# Editing a nanobody against 2,3-diketo-5-methylthio-1-phosphopentane phosphatase

The target was 2,3-diketo-5-methylthio-1-phosphopentane phosphatase from the Cyanobacteriota/Melainabacteria group.

Target sequence: MRKKIVVSDFDGTITKKDTLSKFLEDYADPRWLDIENDWRDGKFGSQECLTRQFALVPNLNPQMIDEFLDTVEIDKGFIPFANKAKENNVPVVILSDGLDYFINKILDKHNLDYINVITNHAYFNEYGKFIIEFPNDSSKCTNDAGTCKCKVVNNLKKLYETLYYVGDGASDFCVSKHPDVLFAKSGLAQYCKNNAINFIEYKTYDQLIDEVF

Starting nanobody, numbered sequentially rather than by an antibody scheme: QVQLQESGGGLVQAGGSLRLSCATSTHNLKNYDSAWFRQAPGKEREFVAVLRAIGDPTDYANSVKNRFTISRDNAKNTVYLQMNSLKPEDTAVYYCAADQPEFDLTDPSEVDNWGQGTQVTVSS

Backbone model:
Amino acid sequence: MRKKIVVSDFDGTITKKDTLSKFLEDYADPRWLDIENDWRDGKFGSQECLTRQFALVPNLNPQMIDEFLDTVEIDKGFIPFANKAKENNVPVVILSDGLDYFINKILDKHNLDYINVITNHAYFNEYGKFIIEFPNDSSKCTNDAGTCKCKVVNNLKKLYETLYYVGDGASDFCVSKHPDVLFAKSGLAQYCKNNAINFIEYKTYDQLIDEVF
Amino acid sequence: QVQLQESGGGLVQAGGSLRLSCATSTHNLKNYDSAWFRQAPGKEREFVAVLRAIGDPTDYANSVKNRFTISRDNAKNTVYLQMNSLKPEDTAVYYCAADQPEFDLTDPSEVDNWGQGTQVTVSS
Repeated sequence: MRKKIVVSDFDGTITKKDTLSKFLEDYADPRWLDIENDWRDGKFGSQECLTRQFALVPNLNPQMIDEFLDTVEIDKGFIPFANKAKENNVPVVILSDGLDYFINKILDKHNLDYINVITNHAYFNEYGKFIIEFPNDSSKCTNDAGTCKCKVVNNLKKLYETLYYVGDGASDFCVSKHPDVLFAKSGLAQYCKNNAINFIEYKTYDQLIDEVF
Repeated sequence: QVQLQESGGGLVQAGGSLRLSCATSTHNLKNYDSAWFRQAPGKEREFVAVLRAIGDPTDYANSVKNRFTISRDNAKNTVYLQMNSLKPEDTAVYYCAADQPEFDLTDPSEVDNWGQGTQVTVSS
């Protein structure tokens, strides 16, 4: 049995800000916010939310995304953390409700493309249309998020002695009791305090190095 | 969920070897669990081998252990099944599947999309 694995949220955890929200703020018709507020109010799941929000981006194309991605900042402490994990043969896995099209390009920019990414799939088809595909029937997951974070974490726990989870927000709430060690900041930290869930608070990713290694 | 193309089957004599390939142009297979299944005439599809995305652990059906090897070439985005010491009972149509780690790819009922497969025939 392998010793350690690190499972990490991406937006707001590895990136400094929520990448998809910032993209939509910059490029979408302002009605995207109404859709997000309806999602927060529980009117529909993340899959419908994402699909409808991206439909509000006029003339969406690869160059638009590339220009946006040039502005995305990551937590600089993630790089030495990932390097230390690689040196110690500890897998780091990104587990995200976002889109692989964005995540893979951000990782490639920082030479982190070796990191496994479990997320929703997106691509431009042969007609230049941006297609978002969700894993199987998302109704199989309790939060209708596309990628089911709880099922992935529970499956990985069977293979590793210690599973570390790193997160920051609402997408991580369902996972919060499942990891052996939870690192939390922002809304996730507050959620854990309110629900008496054990966690280690952090601000930057390099602070995790001494806790994991 | 990932649509894959199987290839590499054929006719081979007992004791021989074949390598099957499983590829896609749409998904990066390093991020997916990949598995091989087979279906002999008149039988149900059965699990053969799985390669997990995270950490690359493998598992095999008992009937093929130490004879078959599953692997992935990330540069070619291709999953392979190396079949050595083939026996007539290995004769079957072979199918590959890939999905996210939240699904159990050792269970054929967890596979929603099957390709055409590739025929392996082992003569005695």

All structures and binding effects were computed, not measured, and may be mistaken.

Step 1. The edit was asparagine 31 to valine, in the binder's CDR1 loop. Asn31 had hydrogen-bonded to target Asn116 and the backbone of Val117, and also rested against Val117. Valine was predicted to weaken binding greatly. No reliable pose emerged, perhaps because its side chain cannot form hydrogen bonds.

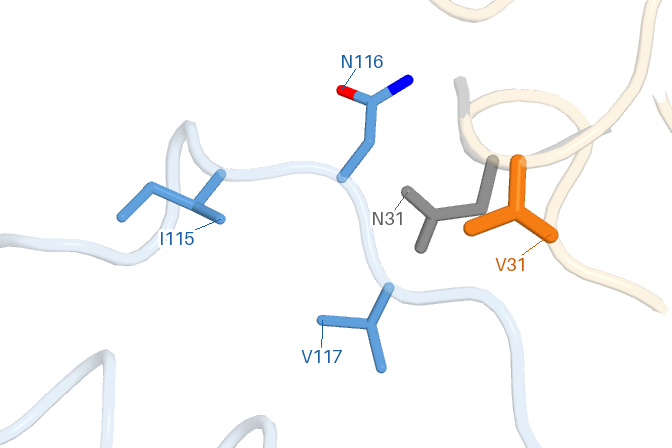
Asparagine 31 (gray) to valine (orange), with target Ile115, Asn116 and Val117 (blue). Dashes in these pictures mark polar contacts in a single prediction; the text follows the consensus of the predictions, so the two can differ.

Step 2. In CDR2, the edit was glycine 55 to glutamate. The glycine backbone had hydrogen-bonded to target Arg2. This was predicted to strengthen binding, and the variant replaced the starting design as the template. Glu55 lay against target Pro91 and Tyr160 and hydrogen-bonded to the tyrosine, so the gain probably came from reaching a surface glycine could not. Binder Asn31 and Glu102 gained packing against target Asn116 and Val152, respectively, while binder Ile54 lost contact with target Ile118.

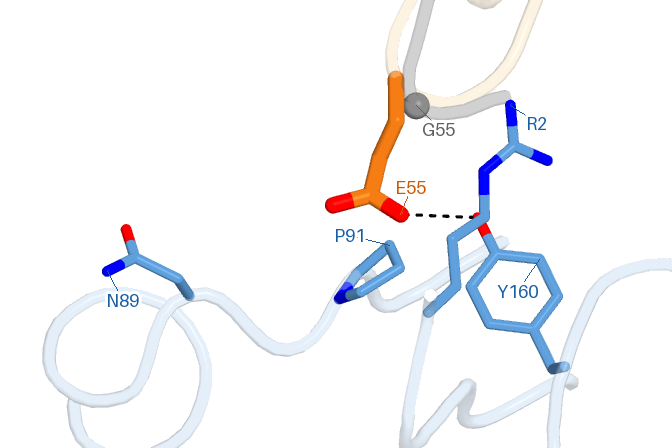
Glycine 55 to glutamate, with target Arg2, Pro91 and Tyr160.

Step 3. Next came isoleucine 54 to tyrosine. This CDR2 residue had nestled against target Val93, Asn116 and Leu156. Binding was predicted to weaken sharply, and the nanobody could not be placed with confidence. The aromatic ring may have been too bulky for this largely hydrophobic patch.

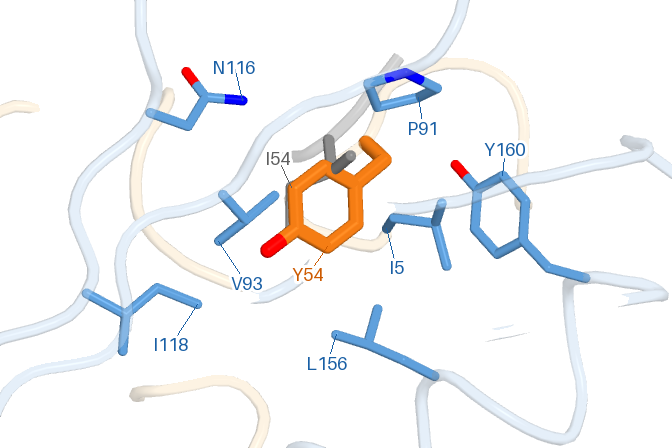
Isoleucine 54 to tyrosine, with target Val93, Asn116 and Leu156.

Step 4. Isoleucine 54 to glutamine altered the same contact with target Val93, Asn116 and Leu156. The prediction was much weaker binding, with no dependable pose. A flexible, polar amide was probably a poor partner for the valine and leucine.

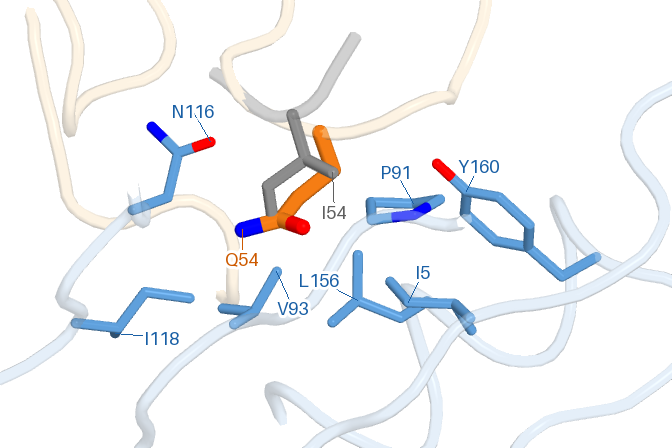
Isoleucine 54 to glutamine, overlaid on the template's pose beside target Val93 and Leu156.

Step 5. The edit was alanine 53 to isoleucine, at a CDR2 position that had only grazed target Asn116. It was predicted to weaken binding substantially. Ile53 pressed against target Asn116 and Ile118, but Asn116 lost its hydrogen bond with binder Asn31 and its packing with binder Ile54. Binder Glu55 also left target Pro91. The added bulk apparently disturbed contacts worth more than those it made.

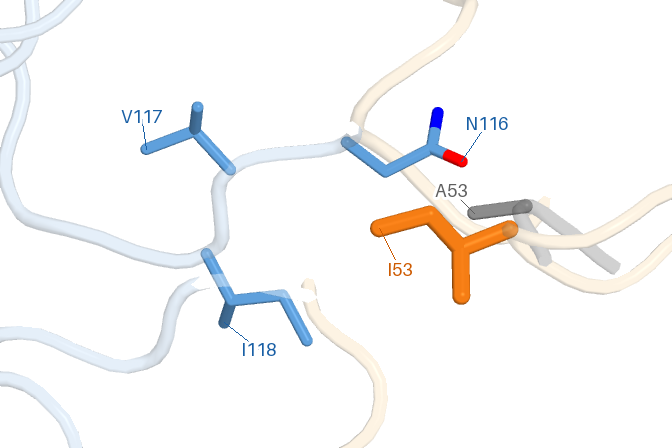
Alanine 53 to isoleucine, with target Asn116, Val117 and Ile118.

Step 6. Asparagine 31 to leucine replaced a residue that touched target Asn116 and Val117 and hydrogen-bonded to both. Predicted binding weakened greatly, and no trustworthy pose was found. Leucine is close to asparagine in size, which suggested that the amide's chemistry mattered.

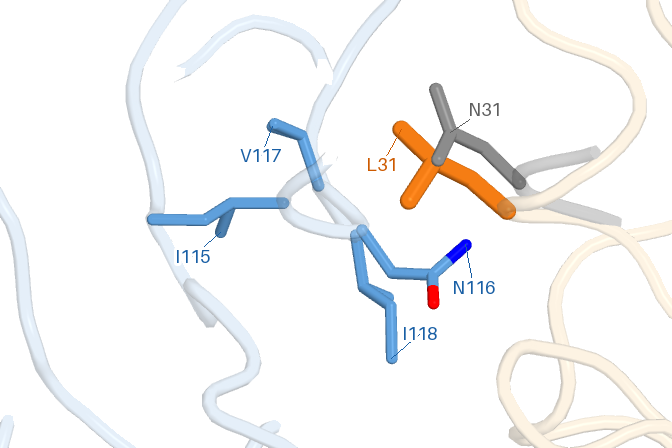
Asparagine 31 to leucine, overlaid on the template's pose beside target Asn116 and Val117.

Step 7. Alanine 53 to aspartate put a charge where the methyl group had brushed target Asn116. This was predicted to weaken binding severely, and the pose became uncertain. Confining a carboxylate may have been costly, though the isoleucine result pointed to limited room as a shared cause.

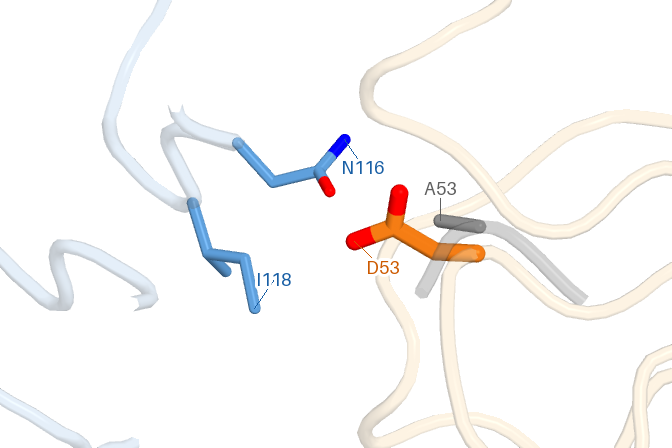
Alanine 53 to aspartate, overlaid on the template's pose beside target Asn116 and Ile118.

Step 8. In CDR1, tyrosine 32 to histidine changed a ring in marginal contact with target Asp100. A large weakening of binding was predicted. His32 held no consistent target contact, although binder Asp112 gained a salt bridge to target Lys140. These contacts did not explain so large a loss.

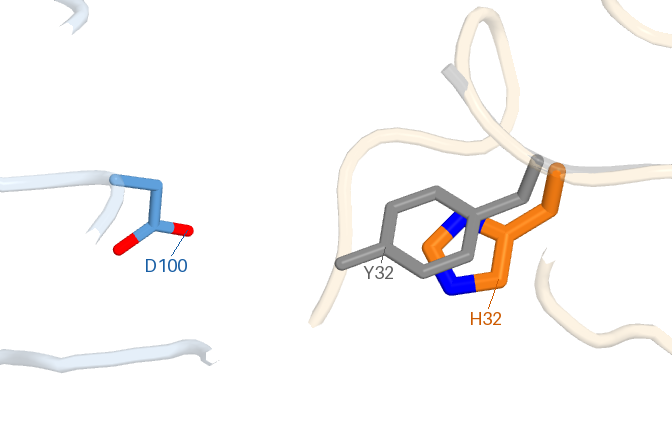
Tyrosine 32 to histidine, with target Asp100.

Step 9. Asparagine 31 to phenylalanine set a ring in place of the amide bonded to target Asn116 and the Val117 backbone. Binding was predicted to weaken steeply, with no credible pose. Like valine and leucine, phenylalanine could not supply those hydrogen bonds, the likely common cause.

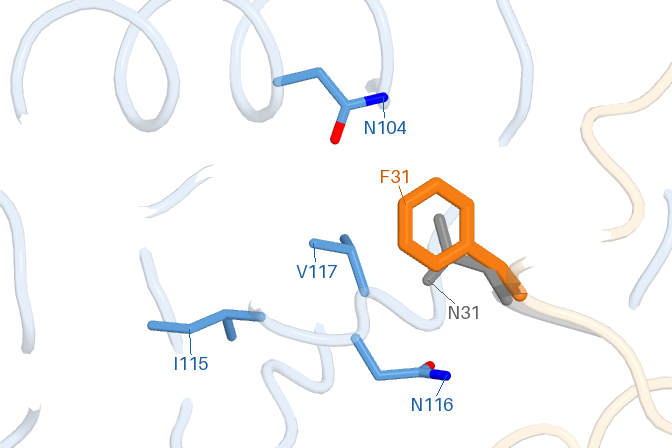
Asparagine 31 to phenylalanine, with target Asn104, Asn116 and Val117.

Step 10. In CDR3, aspartate 99 to glutamate lengthened a side chain that had hydrogen-bonded to target Asn136. Predicted binding was essentially unchanged, and the template kept aspartate. Glu99 made no lasting target contact, suggesting that the bond had contributed little.

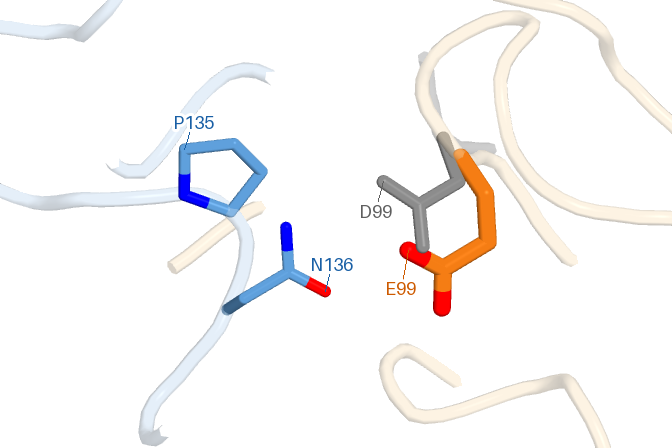
Aspartate 99 to glutamate, with target Pro135 and Asn136.

Step 11. Isoleucine 54 to leucine moved a branch in the side chain lying against target Val93, Asn116 and Leu156. The edit was predicted to weaken binding greatly and left no reliable pose. Since size and hydrophobicity were preserved, isoleucine's particular shape seemed to matter.

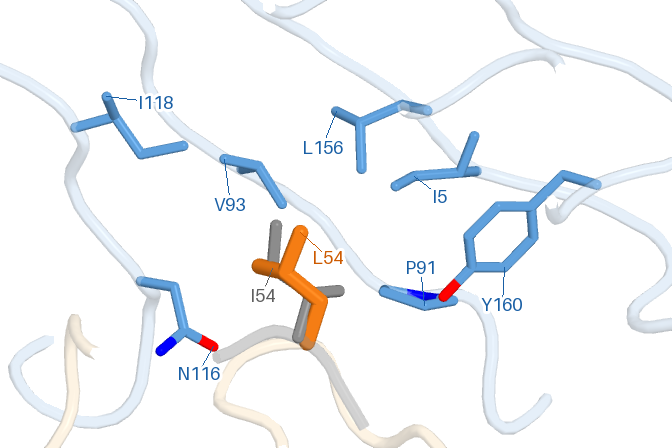
Isoleucine 54 to leucine, with target Val93, Asn116 and Leu156.

Step 12. Glutamate 102 to arginine reversed a charge in CDR3. Glu102 had touched target Cys148, Lys151 and Val152, hydrogen-bonding to the Cys148 backbone and, through its own backbone, to target Asn155. Arginine was predicted to strengthen binding and joined Glu55 in the template. It retained only the packing against Lys151 and Val152, so the contacts left the gain unexplained.

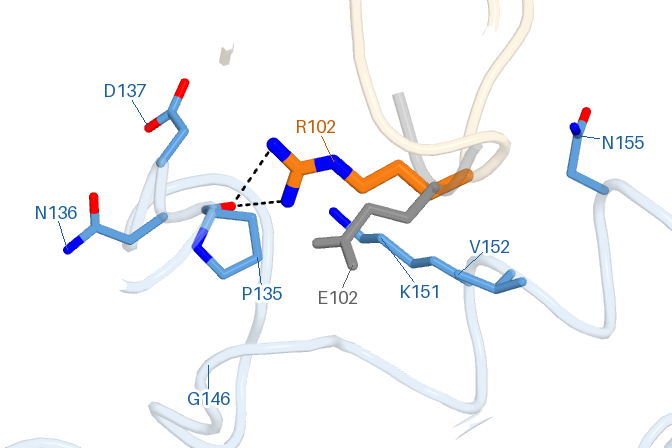
Glutamate 102 to arginine, with target Asp137, Lys151, Val152 and Asn155.

Step 13. The edit was glutamate 55 to leucine. In the current template, Glu55 formed a salt bridge with target Arg2, lay against Pro91 and Tyr160, and hydrogen-bonded to Tyr160. Far weaker binding was predicted, and the nanobody's placement was unresolved. Leucine could offer packing but neither polar interaction, which probably accounted for the loss.

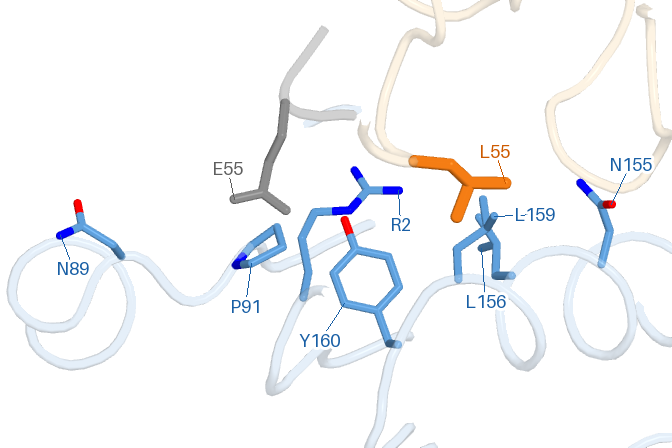
Glutamate 55 to leucine, overlaid on the template's pose beside target Arg2, Pro91 and Tyr160.

Step 14. Isoleucine 54 to asparagine changed a residue now touching target Pro91, Val93, Asn116 and Leu156. This was predicted to weaken binding heavily, with no convincing pose. As with tyrosine, glutamine and leucine, the replacement presumably could not reproduce isoleucine's close hydrophobic fit.

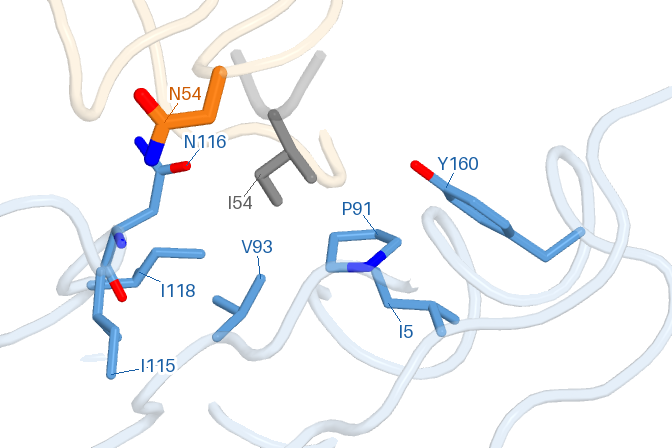
Isoleucine 54 to asparagine, overlaid on the template's pose beside target Pro91, Val93 and Asn116.

Step 15. In CDR2, proline 57 to isoleucine replaced a ring resting against target Arg2. Binding was predicted to strengthen, and the edit entered the template. Ile57 still touched Arg2. Binder Arg52 now met target Leu159, while binder Arg102 reached target Asn136 and hydrogen-bonded to the Asp137 backbone. Hydrogen bonds from binder Thr26 to target His121 and from binder Gln100 to target Thr147 disappeared. Removing proline's backbone constraint may have let the interface settle differently.

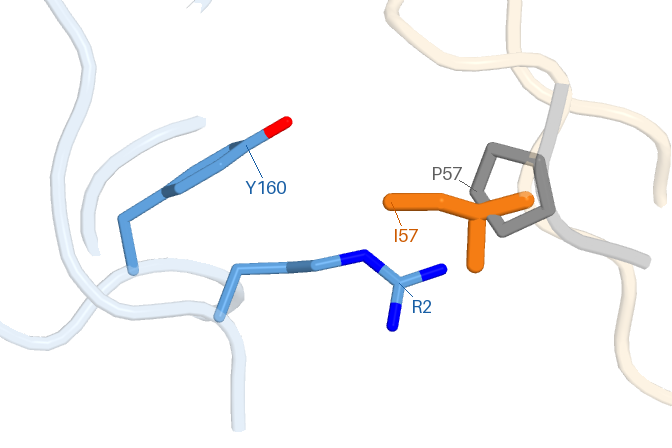
Proline 57 to isoleucine, with target Arg2 and Tyr160.

The best design combined glycine 55 to glutamate, glutamate 102 to arginine and proline 57 to isoleucine. Together they were predicted to strengthen binding greatly over the start, with a confidently modelled interface.

Final sequence: QVQLQESGGGLVQAGGSLRLSCATSTHNLKNYDSAWFRQAPGKEREFVAVLRAIEDITDYANSVKNRFTISRDNAKNTVYLQMNSLKPEDTAVYYCAADQPRFDLTDPSEVDNWGQGTQVTVSS

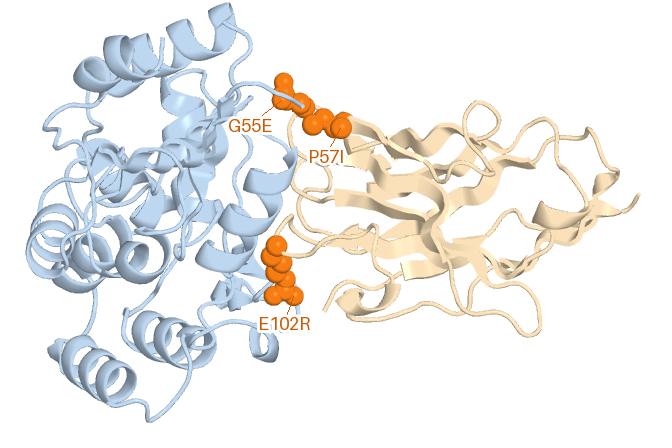
The final complex, with the target pale blue, the binder pale orange, and binder Glu55, Ile57 and Arg102 side chains as orange spheres.

The predictions favored a binder that gripped the region around target Asn116 with a hydrogen-bonding asparagine at 31, a small alanine at 53, and isoleucine at 54 against target Pro91 and Val93. At 55 they favored glutamate, pairing with target Arg2 and Tyr160. They also preferred isoleucine to proline at 57, arginine to glutamate at 102, and tyrosine to histidine at 32, while either acidic residue served at 99. The edits to avoid, by these predictions, were hydrophobic replacements at 31 or 55, added bulk or charge at 53, and even a conservative change at 54.